Interviewer: The target is a nucleotidyltransferase from Bacillota: MNQLIQETQETFFSYLFRVKDGCVTIAEKLRKDNVGEALQLLAQFVEGASWLLQVVHLMQKNGFAFSVSMEGLNEYLYEINEGLEIQDYVLVADLFEYEIAPFIDNMIEGQFVQCNDVEGN

The starting nanobody, numbered sequentially rather than by an antibody scheme, is: QLQLVESGGGLVQPGGSLRLSCEASGFTISTTSMYWYRQAPGKQRELVAFIFSDGFIEYADSVKGRFTISRDNAKNTVYLQMNSLRPEDTAIYYCAKLGDFDSDDLLYWGKGTPVTVSS

Computed backbone of the complex, before any changes:
């Protein structure tokens, strides 16, 4: 495996563990009515999720498909935005605790697999 | 339009220090991951340090405790403070960022700045 590809995978998974901890913290802050702090962490989560999506995309263009579908992550980003717009912080906390955190756990158990000549694996 | 320019390399004695700078243009470093890589003579490029916009930082084991990555968002610049330098740190140091959505390459590379550590 190319060393650049291997190192990119390592940073991806190292960051996933940070994202998991972030999900737990965001839910806790929202439930304790620490909304200001939670919103700062939420902005960081959105940037992190966008980076994860971009890494998966670029890895696939370089012949390595991720074993977990990333479509669900896009759906969660949309749902977070909707919940924030109506200021339903209980809904957002529930999304992080019961939907997003388990999704991140699933990604942590995933892998990048070399995909020769396979579209949309 | 997109550009990464490293500076601050040079010749230094073992035990010395250097601070490398990477000035970015054409994009904003505060919303992307930034990397320092190095390539020693006859070796493959290797990751030295990584920083993400939320402050997540990771170092290669060989430089932990000696090197510090940082950034100044107002100057759109990433730094690598290198202390307690050793001869094995001799390399060309490259700044990099994750490629754009349309890129065929995984990373976008700067031009590099040479560092020589010798007595």
């Amino acid at each position: 495996m190319n060393q650049l590809i291997q190192e990119t995978q390592e940073t991806f998974f190292s960051y996933l563990f940070r994202v998991k901890d972030g999900c737990v913290t965001i839910a806790e802050k929202l439930r304790k009515d620490n909304v200001g702090e939670a919103l700062q962490l939420l902005a960081q989560f959105v940037e992190g999720a966008s980076w994860l999506l971009q890494v998966v995309h670029l890895m696939q263009k370089n012949g390595f498909a991720f074993s977990v579908s990333m479509e669900g992550l896009n759906e969660y980003l949309y749902e977070i935005n909707e919940g924030l717009e109506i200021q339903d912080y209980v809904l957002v906390a529930d999304l992080f605790e019961y939907e997003i955190a388990p999704f991140i756990d699933n990604m942590i158990e995933g892998q990048f697999v070399q995909c020769n000549d396979v579209e949309g694996n | 339009q997109l550009q990464l320019v490293e500076s601050g390399g040079g010749l230094v004695q073992p035990g010395g220090s250097l601070r490398l700078s990477c000035e970015a243009s054409g994009f904003t470093i505060s919303t992307t991951s930034m990397y320092w890589y190095r390539q020693a003579p006859g070796k493959q490029r290797e990751l030295v340090a990584f920083i993400f916009s939320d402050g997540f930082i990771e170092y290669a084991d060989s430089v932990k405790g000696r090197f510090t990555i940082s950034r100044d968002n107002a100057k759109n610049t990433v730094y690598l403070q290198m202390n307690s330098l050793r001869p094995e740190d001799t390399a060309i140091y490259y700044c990099a960022k994750l490629g754009d959505f349309d890129s065929d390459d995984l990373l976008y590379w700067g031009k590099g700045t040479p560092v020589t550590v010798s007595s």

Designer: Every structure and binding outcome here comes from computation rather than experiment.

Interviewer: What does p.Asp54Arg do in the binder's CDR2?

Designer: Asp54 forms a salt bridge with target Arg18, hydrogen-bonds to Tyr15 and touches Gln44. The design scores far below the starting sequence, which remains the parent. No reliable pose emerges, plausibly because arginine puts a positive charge beside target Arg18.

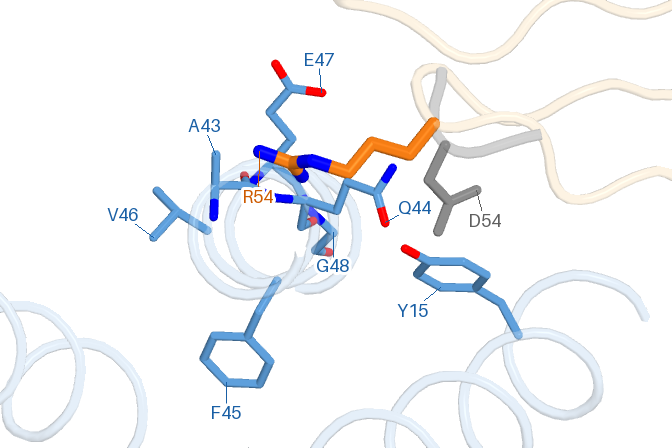
Replacement p.Asp54Arg is overlaid on the parent pose near target Tyr15 and Gln44, with the old side chain gray, the new orange and target residues blue. In every panel, a dashed line is a polar contact in that particular model; the text follows the consensus of the predictions, so the two can differ.

Interviewer: What about p.Phe56Asn with p.Leu107Pro?

Designer: Phe56 in CDR2 rests against target Ser14, Tyr15 and Arg18, and Leu107 in CDR3 against target Leu4. The pair is predicted to be severely damaging, and the binder's placement becomes uncertain. Losing the aromatic surface or constraining the backbone with proline could each be responsible.

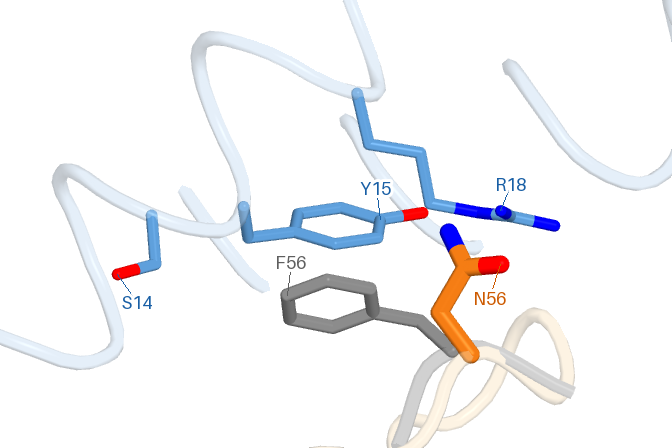
Replacement p.Phe56Asn is overlaid on the parent pose beside target Ser14, Tyr15 and Arg18.

Interviewer: And p.Glu58Asn in CDR2?

Designer: Glu58 hydrogen-bonds to target Ser14. The predicted effect is strongly negative. Asparagine is shorter and neutral, but without a dependable pose, the contacts cannot explain so large a drop.

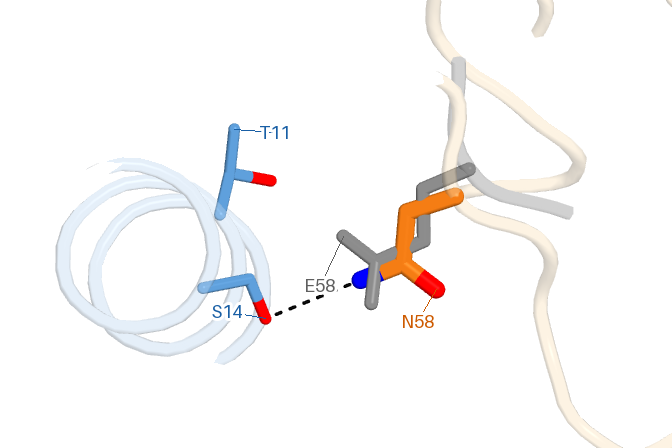
Replacement p.Glu58Asn appears with target Thr11 and Ser14.

Interviewer: How does p.Ser53Arg fare?

Designer: Ser53, also in CDR2, hydrogen-bonds to target Glu47. The modelled interface deteriorates. Arginine does lie against Glu47 and form a salt bridge, but confining a long, flexible side chain may cost more than the charge pairing returns.

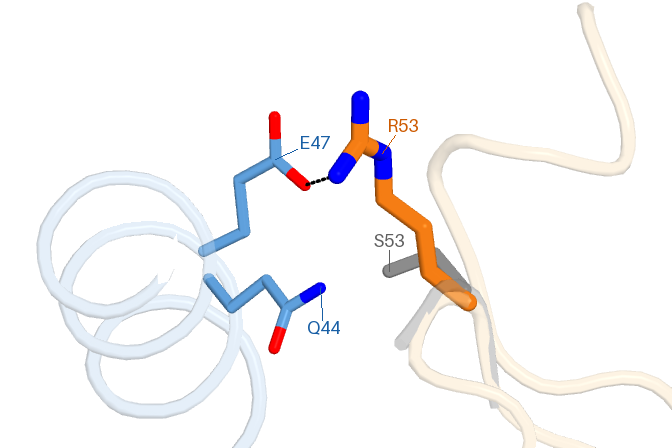
Replacement p.Ser53Arg appears with target Gln44 and Glu47.

Interviewer: What about p.Asp104Glu with p.Leu106Thr in CDR3?

Designer: Asp104 makes a salt bridge with target Lys61 and a backbone hydrogen bond with Asn62. Leu106 nestles among target Leu4, Thr8, Leu58 and Met59. This design scores far below the parent sequence and has no trustworthy pose. Threonine may be too small and polar for that greasy patch, although the longer acid could also contribute.

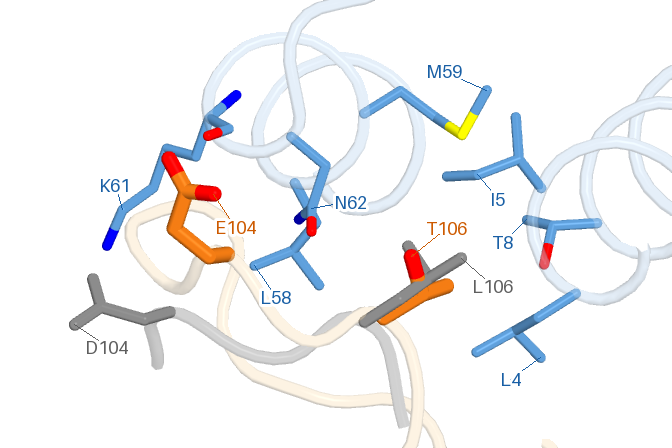
Replacements p.Leu106Thr and p.Asp104Glu are overlaid on the parent pose near target Leu4, Leu58, Met59 and Lys61.

Interviewer: And p.Phe52Met with p.Leu98Phe?

Designer: Phe52 in CDR2 contacts target Tyr15, Gly48 and Trp51, while Leu98 in CDR3 contacts target Gln54, Val55 and Leu58. The predicted effect is negative. The new side chains keep those partners except Gly48. Elsewhere, binder Phe101 gains target Leu53, but binder Phe50 and Leu106 lose target Trp51 and Thr8, respectively. That suggests shifted packing, which this design cannot pin on either replacement.

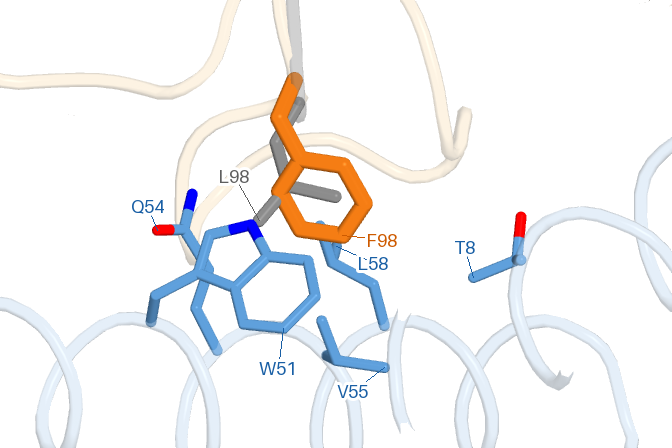
Replacement p.Leu98Phe appears with target Gln54, Val55 and Leu58.

Interviewer: What happens with p.Phe52Trp?

Designer: Phe52 sits against target Gly48 and the rings of Tyr15 and Trp51. With tryptophan, the modelled interface deteriorates sharply. The pose is unresolved, though the larger ring may simply lack room against the target's helices.

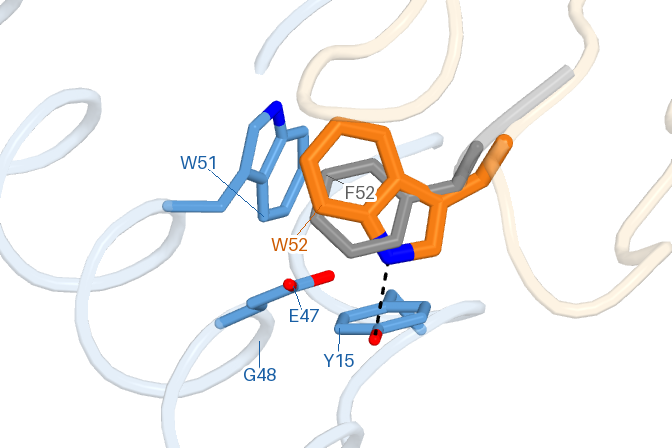
Replacement p.Phe52Trp appears with target Tyr15, Gly48 and Trp51.

Interviewer: And p.Phe52Val with p.Leu98Met?

Designer: Phe52 again starts at the target's Tyr15 and Trp51 patch, and Leu98 at its Gln54, Val55 and Leu58. The design scores below the parent sequence. Its contacts are uncertain; short, branched valine might reach poorly, but methionine's share cannot be separated.

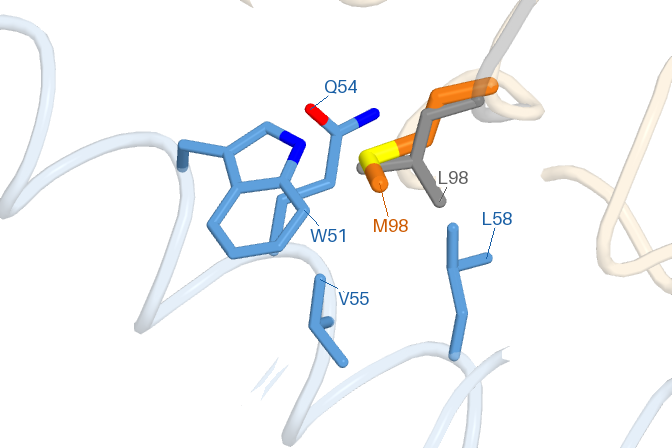
Replacement p.Leu98Met appears with target Gln54, Val55 and Leu58.

Interviewer: What about p.Glu58His with p.Leu107Phe?

Designer: Glu58 has its hydrogen bond to target Ser14, and Leu107 touches target Leu4. The pair is predicted to be advantageous, and this design becomes the parent sequence. His58 only grazes target Thr11 and Ser14, Phe107 just brushes target Thr8, and binder Asp104 loses its backbone bond with target Asn62. These contacts do not explain the gain, and neither replacement can take sole credit.

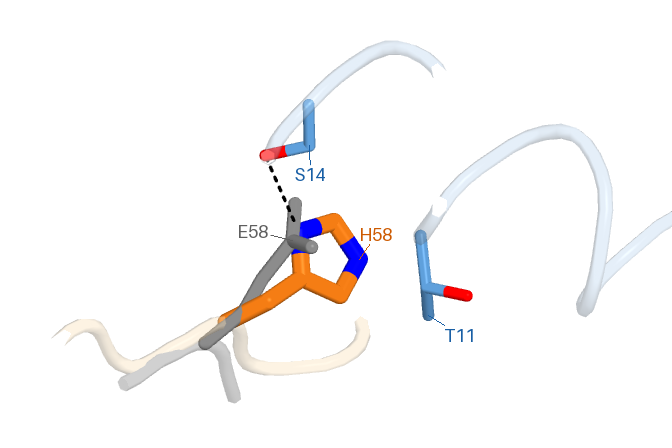
Replacement p.Glu58His appears with target Thr11 and Ser14.

Interviewer: How do p.Phe56Gln and p.Asp100Gln fare on that parent?

Designer: Phe56 covers target Ser14, Tyr15 and Arg18, whereas Asp100 in CDR3 hardly reaches target Gln54 and Leu58. The predicted effect is strongly negative, with no convincing pose. Losing the ring is the likelier cause, since the Asn56 design also scores poorly, but both carry another replacement.

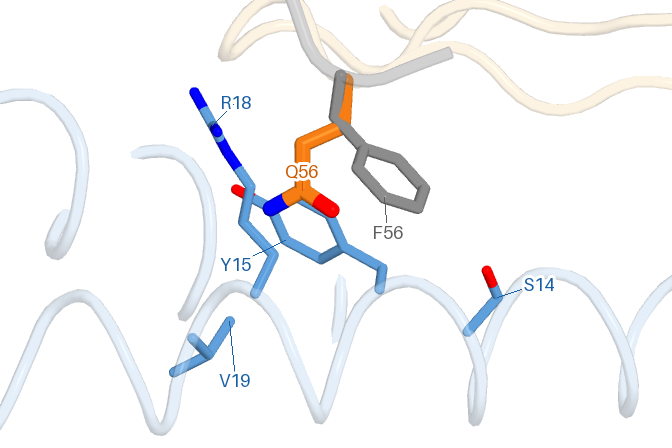
Replacement p.Phe56Gln is overlaid on the parent pose beside target Ser14, Tyr15 and Arg18.

Interviewer: And p.Phe56Tyr with p.Asp104Asn?

Designer: Phe56 lies on that same patch, and Asp104 pairs with target Lys61. The modelled interface deteriorates. Tyr56 keeps the packing and adds a hydrogen bond to target Ser14's backbone, while Asn104 only skims target Lys61 and Asn62. The lost salt bridge may outweigh the new bond.

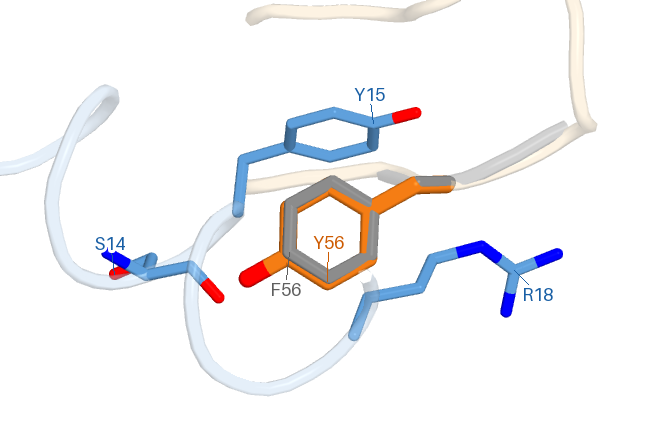
Replacement p.Phe56Tyr appears with target Ser14, Tyr15 and Arg18.

Interviewer: What does p.Tyr35Met do in CDR1?

Designer: Tyr35 leans on target Thr11 in the parent sequence. Replacing it is predicted to be highly damaging. Met35 makes no lasting target contact, and binder Ser33 and Phe52 lose their packing against target Trp51 and Gly48, respectively. The tyrosine probably helps position its neighbours.

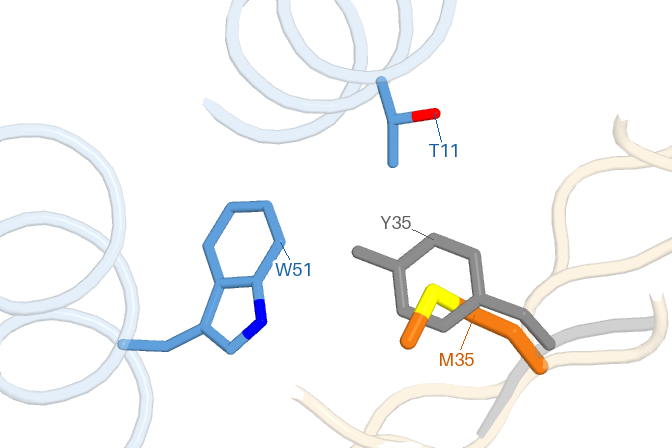
Replacement p.Tyr35Met appears with target Thr11 and Trp51.

Interviewer: What about p.Phe52Leu with p.Phe56Tyr?

Designer: In this parent, Phe52 touches target Tyr15, Glu47, Gly48 and Trp51, and Phe56 touches target Ser14, Tyr15 and Arg18. The design scores below it. Leu52 retains only Tyr15 and Trp51, and Tyr56 loses Ser14. Binder Tyr35 gains a hydrogen bond to target Trp51, but binder Ser33 and Phe50 stop packing there, as does framework Leu47 at target Glu7. The combination seems to loosen the fit.

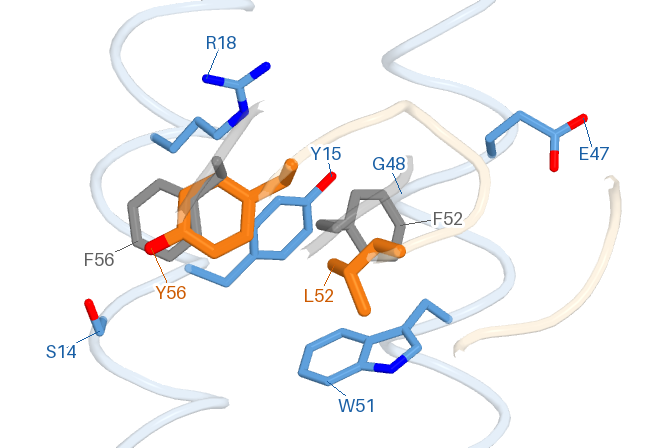
Replacements p.Phe52Leu and p.Phe56Tyr appear with target Ser14, Tyr15, Arg18 and Trp51.

Interviewer: And p.Phe101Ile with p.Asp104Tyr in CDR3?

Designer: Phe101 meets target His57 through packing and a backbone hydrogen bond, and Asp104 has its salt bridge with target Lys61. The modelled interface deteriorates greatly, leaving no credible pose. Removing either the ring or the negative charge could unsettle this loop's hold.

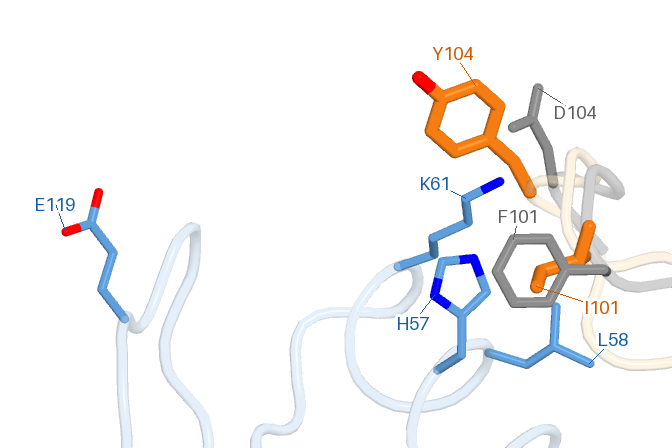
Replacements p.Phe101Ile and p.Asp104Tyr appear with target His57, Leu58 and Lys61.

Interviewer: How does p.Phe56Tyr fare with p.Asp104Glu?

Designer: Phe56 starts against target Ser14, Tyr15 and Arg18, and Asp104 against target Lys61. The predicted effect is negative. Tyr56 preserves the packing and hydrogen-bonds to Ser14's side chain and backbone, but Glu104 scarcely contacts target Lys61 and Asn62. The salt bridge disappears although the charge remains, so length may matter. Tyrosine, never tried alone, could also carry a cost.

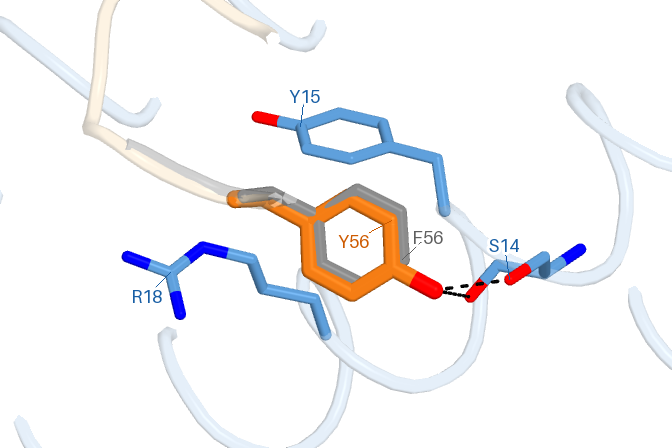
Replacement p.Phe56Tyr appears with target Ser14, Tyr15 and Arg18.

Interviewer: What happens with p.Phe52Met alone?

Designer: Phe52 contacts target Tyr15, Glu47, Gly48 and Trp51. The modelled interface improves, and the replacement is carried forward. Met52 keeps only Tyr15 and Trp51, but binder Tyr35 gains a hydrogen bond to target Trp51, and binder His58 settles against target Thr11. Flexible, unbranched methionine may let its neighbours fit better. This casts suspicion on Phe98 in the earlier pairing, although that design has a different parent.

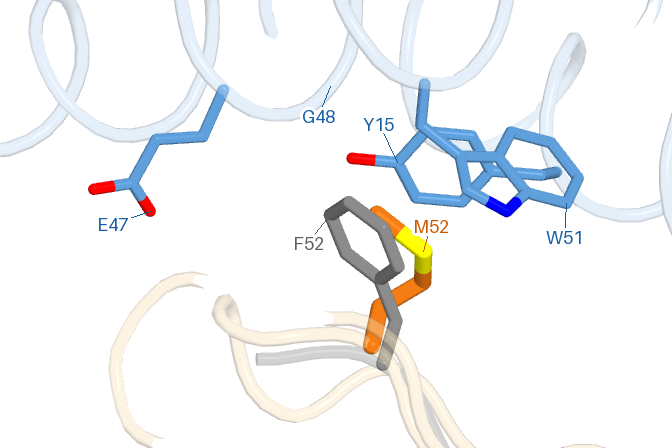
Replacement p.Phe52Met appears with target Tyr15, Glu47, Gly48 and Trp51.

Interviewer: Which design is best overall?

Designer: The one carrying p.Phe52Met, p.Glu58His and p.Leu107Phe, which scores far above the start and has a confidently modelled interface: QLQLVESGGGLVQPGGSLRLSCEASGFTISTTSMYWYRQAPGKQRELVAFIMSDGFIHYADSVKGRFTISRDNAKNTVYLQMNSLRPEDTAIYYCAKLGDFDSDDLFYWGKGTPVTVSS

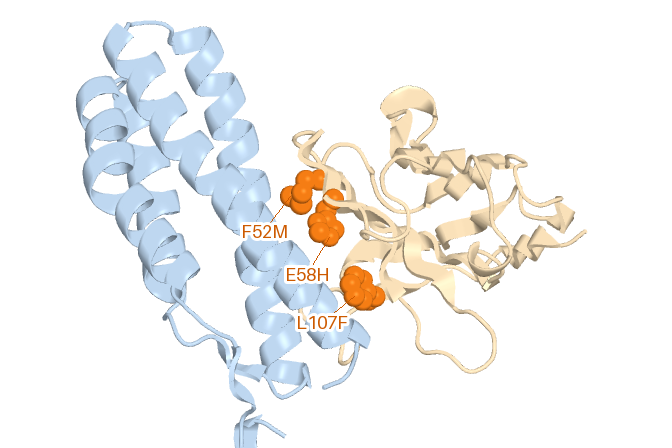
The whole complex shows the target in pale blue, the binder in pale orange and the replaced side chains as orange spheres.

Interviewer: What does this target want from a binder?

Designer: The predictions favor hydrophobic packing across its helices, with short acids at its basic residues. In CDR2, that means Asp54 at target Arg18, Phe56 over target Ser14, Tyr15 and Arg18, and small Ser53 at target Glu47. Target Trp51 is best served by flexible Met52, aromatic Phe50, and hydrogen bonds from binder Ser33 and Tyr35.

In CDR3, they favor Leu98 and Leu106 around target Leu58, Phe101 at target His57, and Asp104 at target Lys61, though this evidence comes from paired replacements. Binder His58 and Phe107 are likewise favored as a pair, ending up against target Thr11 and Leu4.

The predictions argue directly against arginine at binder positions 53 or 54, tryptophan at 52, methionine at 35 and asparagine at 58. More tentatively, they disfavor amides at 56, threonine at 106 and replacing Asp104, even with glutamate.